A helical minibinder against a nuclear transport factor 2 family protein

A tryptophan on a β-strand is the most distinctive residue of this binding site, where hydrophobic strand surfaces meet helices bearing both polar and nonpolar side chains. The target is a nuclear transport factor 2 family protein from Christiangramia, and the binder is a 75-residue design that meets it with two helices.

Target sequence: MKKAILIIFSMFLFISCNKANKEDSTVRYTQDSDEISTLKTVIQNYEKGEWDQYRSHFSDTVKMYYNSREAMNIDAVVAMHQENNAALSSYEFPDAKDEFEMVVTDADETWVNFWGEWQGTIAENDSTVYIPVHITARFEDGKIVEEHLYFDNSGITQALTKLEETRTKAQDSLK

Starting binder sequence: SESSMSEEQIDKLVDLLKKNLERFIKKVEDAMKELKDADDDDKDDAKEKVKDALLMLQFSVQFLAFIAQQALQQQ

Folding the sequences together gives this model.
Amino acid sequence: MKKAILIIFSMFLFISCNKANKEDSTVRYTQDSDEISTLKTVIQNYEKGEWDQYRSHFSDTVKMYYNSREAMNIDAVVAMHQENNAALSSYEFPDAKDEFEMVVTDADETWVNFWGEWQGTIAENDSTVYIPVHITARFEDGKIVEEHLYFDNSGITQALTKLEETRTKAQDSLK
Amino acid sequence: SESSMSEEQIDKLVDLLKKNLERFIKKVEDAMKELKDADDDDKDDAKEKVKDALLMLQFSVQFLAFIAQQALQQQ
Repeated sequence: MKKAILIIFSMFLFISCNKANKEDSTVRYTQDSDEISTLKTVIQNYEKGEWDQYRSHFSDTVKMYYNSREAMNIDAVVAMHQENNAALSSYEFPDAKDEFEMVVTDADETWVNFWGEWQGTIAENDSTVYIPVHITARFEDGKIVEEHLYFDNSGITQALTKLEETRTKAQDSLK
Repeated sequence: SESSMSEEQIDKLVDLLKKNLERFIKKVEDAMKELKDADDDDKDDAKEKVKDALLMLQFSVQFLAFIAQQALQQQ
């Protein structure tokens, strides 16, 4: 017991020393940076279907977490965007809805946070869909090495139920 | 009613969802065949491709279902 307490206390002192030696910055937050400009360009590349340019902003070993605890690589994410966007006549993040910030953590990691609203038009019926999206991206040497994308997916079951109810009602009205 | 989707609009949304998801299911099937056929040296890469294909399907189910729900609610 006493030896375990001494080991824990020594580890705390070591951690405190390392933290004291960390580079202090008077500014760890900004809304204007090269990394923010890169993420803006990534979004524009997505909106225009410029997939070679899109890829160029990511490390070859980037981990991309899209509503998931498990990561995809960049090739999987690009293929997925291309497939999902094929049925849309438009897809964009309108600039007026976009918010960006950059923070540097205590671990000296650079993160850019984005809040926006994805807006897409379904080509088949001209419906416009609005999805609030949050992206956070970690940068090293001007490239994204880790990206998380989230949107609310709690309505998936509700959407499938409503589709089936509507089809059932339409079929019953024909009898 | 005037505010509800027609049977034709519903069928088109269902076909859209089905068509897009069938492409992702095909990618999963192709990746699983590659894993089945892989040499020992290639198995780890083939497993990663299966994982990626499943994650693409998982996200796309969520994304496309949410889009369909919103489209139905706007009618």

Every structure and every shift in binding described here comes from computation, not experiment. Each variant is built on and compared with the template, meaning the best design so far, and all substitutions are in the binder.

Variant 1. Asparagine goes in place of Asp52 in helix 2, where the aspartate hydrogen-bonds to target Asn73 and rests against Ala76. With this substitution, predicted binding improves greatly, and the variant becomes the template. Asn52 keeps the Ala76 contact and bonds to the backbone of Asn73. An amide can donate a hydrogen bond as well as accept one, and shedding a negative charge may also help near the target's acidic residues.

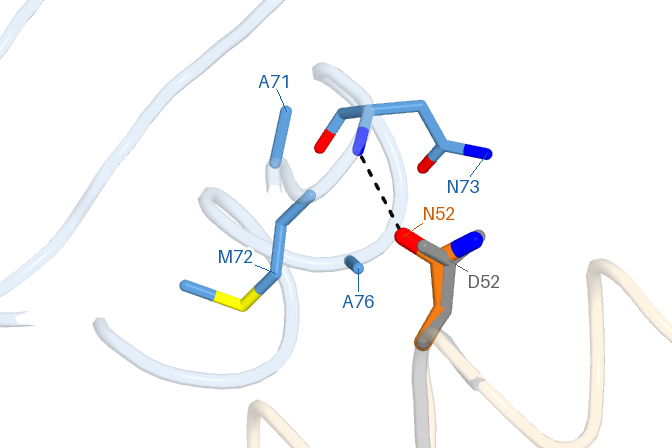
Asparagine (orange) in place of binder Asp52 (gray), with target Ala71, Met72, Asn73 and Ala76 in blue. Throughout, dashed lines are the polar contacts of just the one model drawn; some don't hold up in repeat predictions, and the text doesn't count them.

Variant 2. Helix 2 takes tyrosine in place of Phe59 and isoleucine in place of Gln62. Phe59 sits among target Tyr66, Asn67, Met80, Leu149 and Phe151, while Gln62 hydrogen-bonds to target Asn67 and Asn153. Incorporating both is predicted to reduce affinity, so the template stands. Tyr59 keeps the same neighbours, but Ile62 trades the hydrogen bonds for contact with target Phe151 and Asn153. The lost bonds or a poorly accommodated hydroxyl could be responsible.

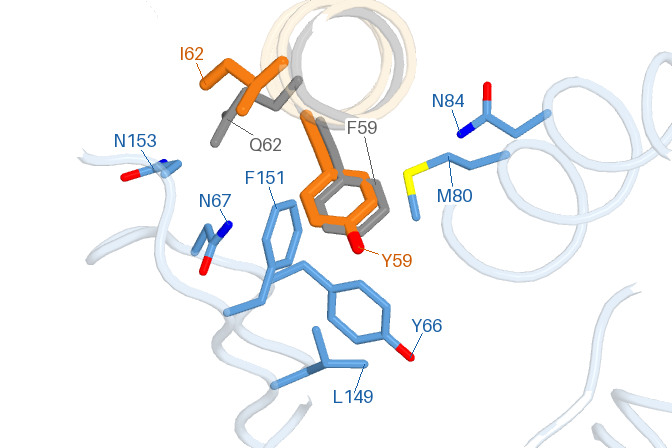
Tyrosine in place of Phe59 and isoleucine in place of Gln62, near target Tyr66, Asn67, Phe151 and Asn153.

Variant 3. Tyrosine in place of Phe24 accompanies arginine in place of Leu55. From helix 1, Phe24 touches target Met80, Glu83 and Asn84; from helix 2, Leu55 touches the target loop at Glu70 and Met72. The expected effect on affinity is strongly detrimental, and neither is kept. Tyr24 leaves Met80 and hydrogen-bonds to Asn84, while Arg55 forms a salt bridge with Glu70 and bonds to the backbone of target Ala71. These polar interactions may not repay the cost of stripping water from the new groups.

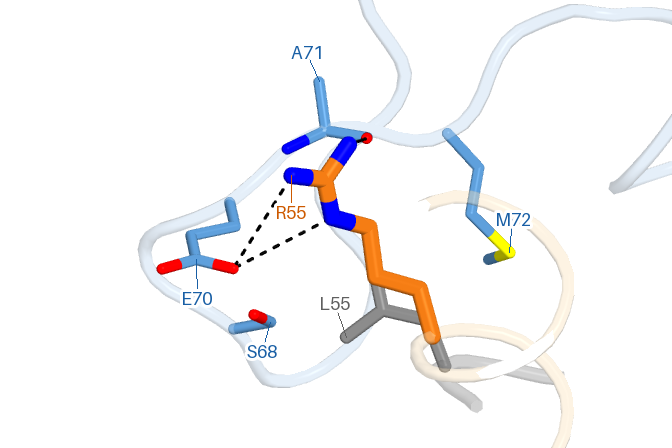
Arginine in place of Leu55, beside target Glu70, Ala71 and Met72.

Variant 4. Helix 2 receives tyrosine in place of Met56, which lies against target Ala76, Ala79 and Met80, and leucine in place of Gln74, which hydrogen-bonds to the backbone of target Thr128. This variant's modelled affinity sinks far below the template's, and it is discarded. Tyr56 exchanges Ala76 for target Glu83, Leu74 finds no lasting partner, and the binder shifts position. The ring may be too bulky here, though the lost bond could also matter.

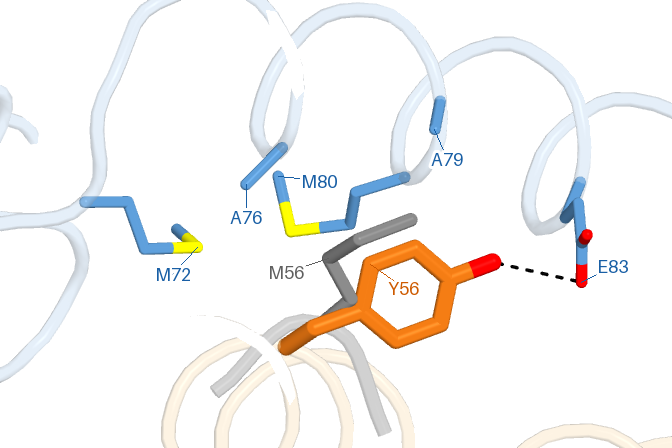
Tyrosine in place of Met56, near target Ala76, Ala79, Met80 and Glu83.

Variant 5. Lysine goes in place of Arg23, helix 1's salt-bridge partner for target Glu83, and glutamine in place of Phe59, in its largely hydrophobic pocket. With this pair, predicted binding weakens sharply, and the template stays. Lys23 preserves the salt bridge, but Gln59 reaches only target Tyr66 and Met80, and binder Gln62 loses its bond to target Asn153. An underfilled pocket is the likelier cause.

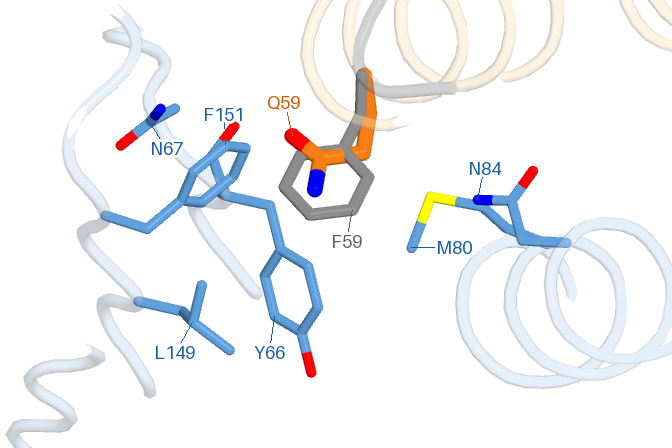
Glutamine in place of Phe59, among target Tyr66, Met80, Leu149 and Phe151.

Variant 6. Glycine stands in place of Arg23, the side chain paired with target Glu83. Incorporating it is expected to leave affinity about the same, so arginine remains. Gly23 hardly reaches Glu83, while binder Ile10 and Leu72 pick up target Thr166 and Lys162, respectively. The salt bridge may be worth little, or those gains may offset its loss.

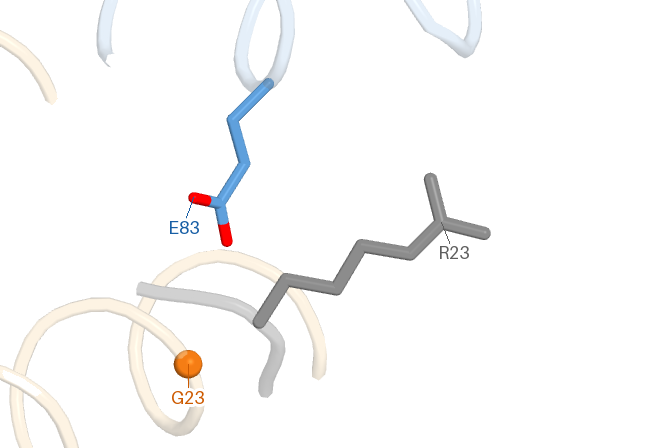
Glycine in place of Arg23, opposite target Glu83.

Variant 7. Leucine in place of Phe24 and aspartate in place of Leu55 alter residues that lean on target Met80 and Met72, respectively. The computed effect on affinity is severely detrimental, and both are dropped. The binder cannot be placed reliably, so no contacts explain the result. Repulsion between Asp55 and target Glu70 is plausible, as is a cost from removing the ring.

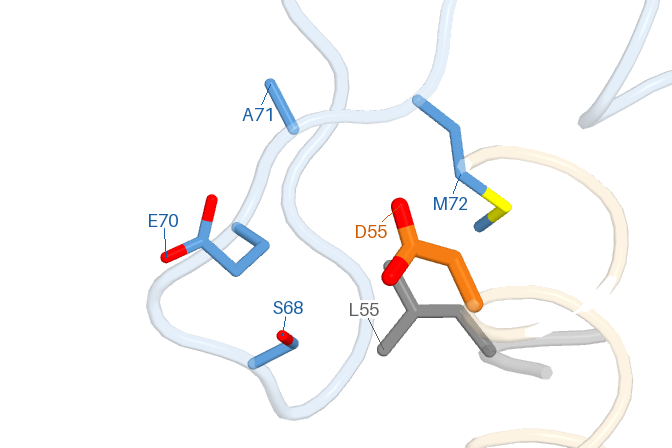
Aspartate in place of Leu55, with target Glu70, Ala71 and Met72.

Variant 8. Glutamine goes in place of Asn20, which grazes target Glu83 and Ala87 from helix 1, and tyrosine in place of Phe66, which meets target Ile131 and Phe151 from helix 2. This variant's predicted affinity rises above the template's, and both substitutions are carried forward. Gln20 remains only lightly engaged, while the binder's new Tyr66 keeps the ring's contacts and adds target Asp152. Its hydroxyl may suit that polar edge, although neither substitution is tested alone.

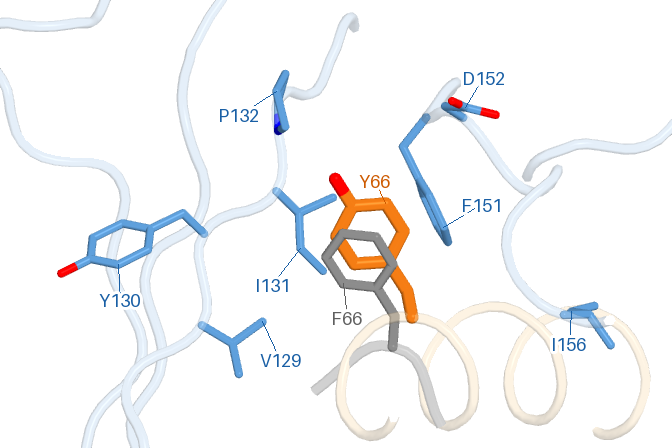
Tyrosine in place of binder Phe66, near target Ile131, Phe151 and Asp152.

Variant 9. Isoleucine in place of Asp11 joins methionine in place of Ile67. Asp11, in helix 1, has no consistent partner; Ile67, in helix 2, touches target Trp118, Ile122 and Val129. With these substitutions, modelled binding holds roughly steady, and the template is unchanged. Met67 keeps the same neighbours, Ile11 reaches target Ala170 and Gln171, and binder Glu7 and Val14 also engage that target helix. The contacts do not explain why no benefit follows.

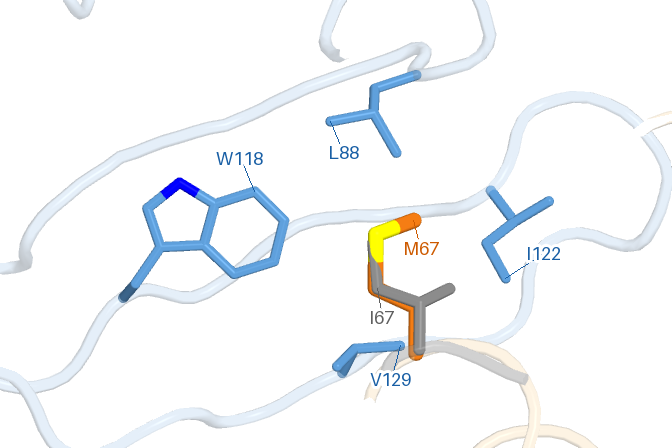
Methionine in place of Ile67, beside target Trp118, Ile122 and Val129.

Variant 10. Proline in place of Glu7 now accompanies isoleucine in place of Asp11; neither acidic residue steadily touches the target. Incorporating the pair is predicted to boost affinity, making this the template. Pro7 meets target Ala170 and Leu174, Ile11 meets target Arg167, Ala170 and Gln171, and binder Glu8, Ile10 and Val14 join in. Proline is often tolerated near a helix's start, and together the substitutions probably give helix 1 a more continuous nonpolar face.

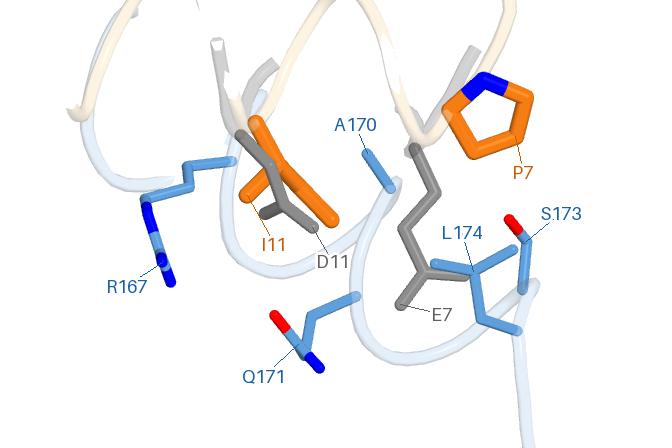
Proline in place of Glu7 and isoleucine in place of Asp11, along target Arg167, Ala170, Gln171 and Leu174.

Variant 11. Asparagine goes in place of Ser60, a helix 2 residue hydrogen-bonded to target Asn84. The predicted effect on affinity is strongly detrimental, so serine stays. Asn60 retains the bond and also touches target Met80, while binder Met56 loses target Ala79 and helix 1 contacts rearrange. The larger side chain probably crowds a tight spot.

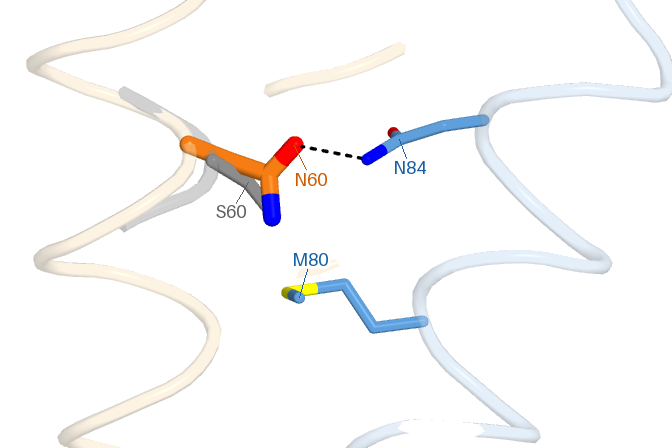
Asparagine in place of Ser60, beside target Met80 and Asn84.

Variant 12. Valine in place of Ser60 changes the same partner of target Asn84. The valine variant's computed affinity falls below the template's, and serine again stays. Val60 touches target Met80 but cannot make the side-chain hydrogen bond, and binder Met56 again loses target Ala79. Since asparagine keeps the bond yet fares worse, small size seems especially important here.

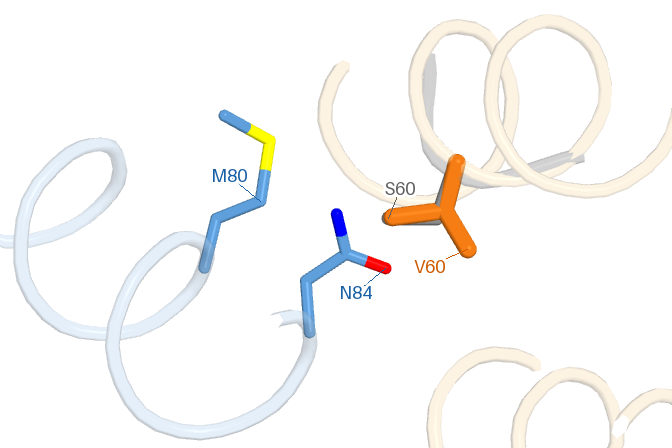
Valine in place of Ser60, beside target Met80 and Asn84.

Variant 13. Alanine goes in place of Pro7, which touches target Ala170 and Leu174, and glutamine in place of Met56, which spans target Ala76, Ala79 and Met80. With both, predicted binding is little changed, and neither is adopted. Ala7 keeps proline's partners, while Gln56 retains only Ala76 and hydrogen-bonds to its backbone. That bond may compensate for lost packing, and a flexible chain seems to fit better here than a ring.

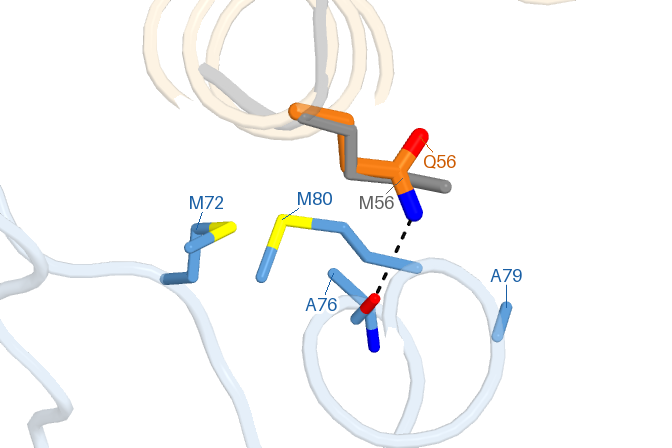
Glutamine in place of Met56, near target Ala76, Ala79 and Met80.

Variant 14. Lysine in place of Arg23 comes with tryptophan in place of Leu64. Arg23 pairs with target Glu83, while Leu64, in helix 2, only brushes target Asn84. Incorporating both is expected to raise affinity, and the variant becomes the template. Lys23 keeps the salt bridge, and Trp64 hydrogen-bonds to Asn84 while covering target Ala87 and Leu88. The indole's broad face and hydrogen-bond donor offer a plausible explanation, though lysine's share cannot be separated.

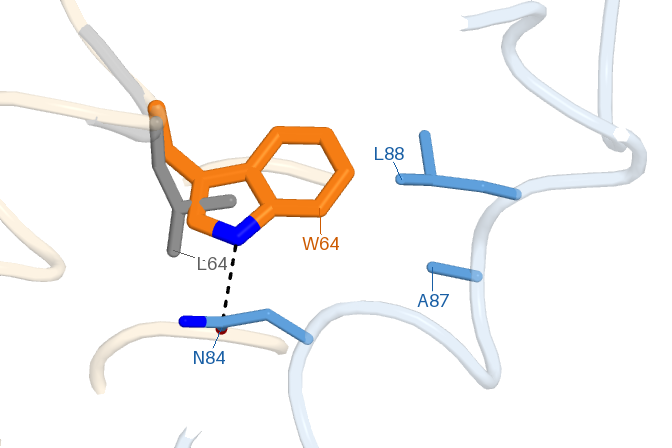
Tryptophan in place of Leu64, with target Asn84, Ala87 and Leu88.

Variant 15. Leucine stands in place of Phe63, which contacts target Asn84, Trp118 and Ile131 from helix 2. Little effect on affinity is expected, and the template keeps phenylalanine. Leu63 retains only Asn84, so the ring's contact with the tryptophan appears dispensable, perhaps because binder Ile67 also covers that surface.

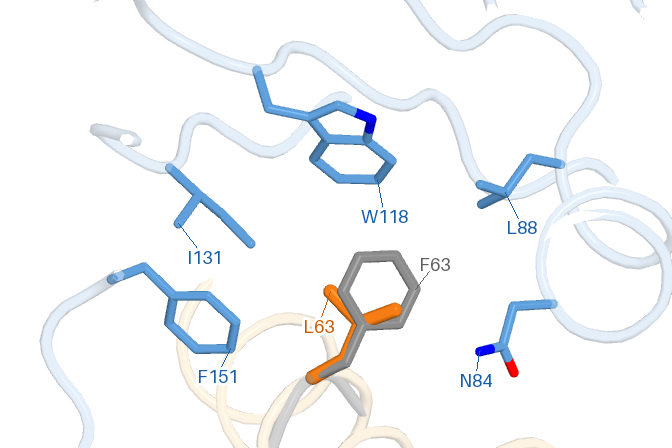
Leucine in place of Phe63, near target Asn84, Trp118 and Ile131.

Variant 16. Valine goes in place of Ile11, which touches target Arg167, Ala170 and Gln171, and tyrosine in place of Phe24, which touches target Met80, Glu83 and Asn84. This variant's predicted affinity stays about level with that of the template, which is retained. Both residues keep their neighbours, and Tyr24 adds hydrogen bonds to Asn84 and the Met80 backbone, while binder Gln20 loses its hold on target Glu83 and Ala87. These changes may cancel, and the tolerance of tyrosine points toward Arg55 as the liability in variant 3.

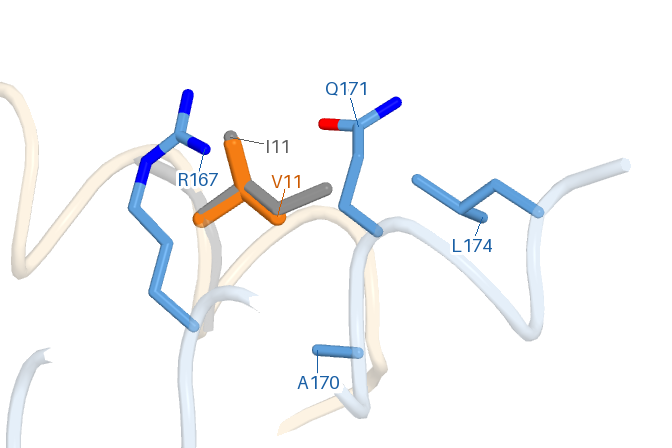
Valine in place of Ile11, beside target Arg167, Ala170 and Gln171.

The best design overall is variant 14, which is predicted to bind far better than the starting design and has a confidently modelled interface. It carries the new residues Pro7, Ile11, Gln20, Lys23, Asn52, Trp64 and Tyr66.

Final binder sequence: SESSMSPEQIIKLVDLLKKQLEKFIKKVEDAMKELKDADDDDKDDAKEKVKNALLMLQFSVQFWAYIAQQALQQQ

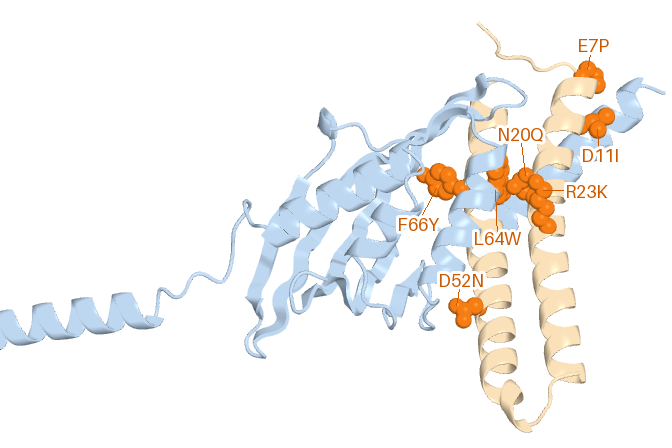
The final complex, with the target pale blue, the binder pale orange and side chains that differ from the start as orange spheres.

The predictions favor an interface built around binder helix 2. Phe59 fills the pocket by target Met80, Leu149 and Phe151, Leu55 offers a nonpolar surface to target Met72, and a small serine at position 60 bonds to target Asn84. Neutral amides suit binder positions 52 and 62, with Asn52 giving the clearest gain from a single substitution. Aromatics with polar groups appear welcome at binder positions 64 and 66, although each arrives alongside another change.

On helix 1, the predictions favor nonpolar residues at positions 7 and 11, facing the target helix around Ala170, and accept phenylalanine or tyrosine at 24. Binder positions 23, 63 and 67 allow some variation. The models argue against enlarging Ser60 and, less certainly because the substitutions come in pairs, against charge at 55, a bulky ring at 56, added polarity at 59 and removing the hydrogen-bonding glutamines at 62 and 74.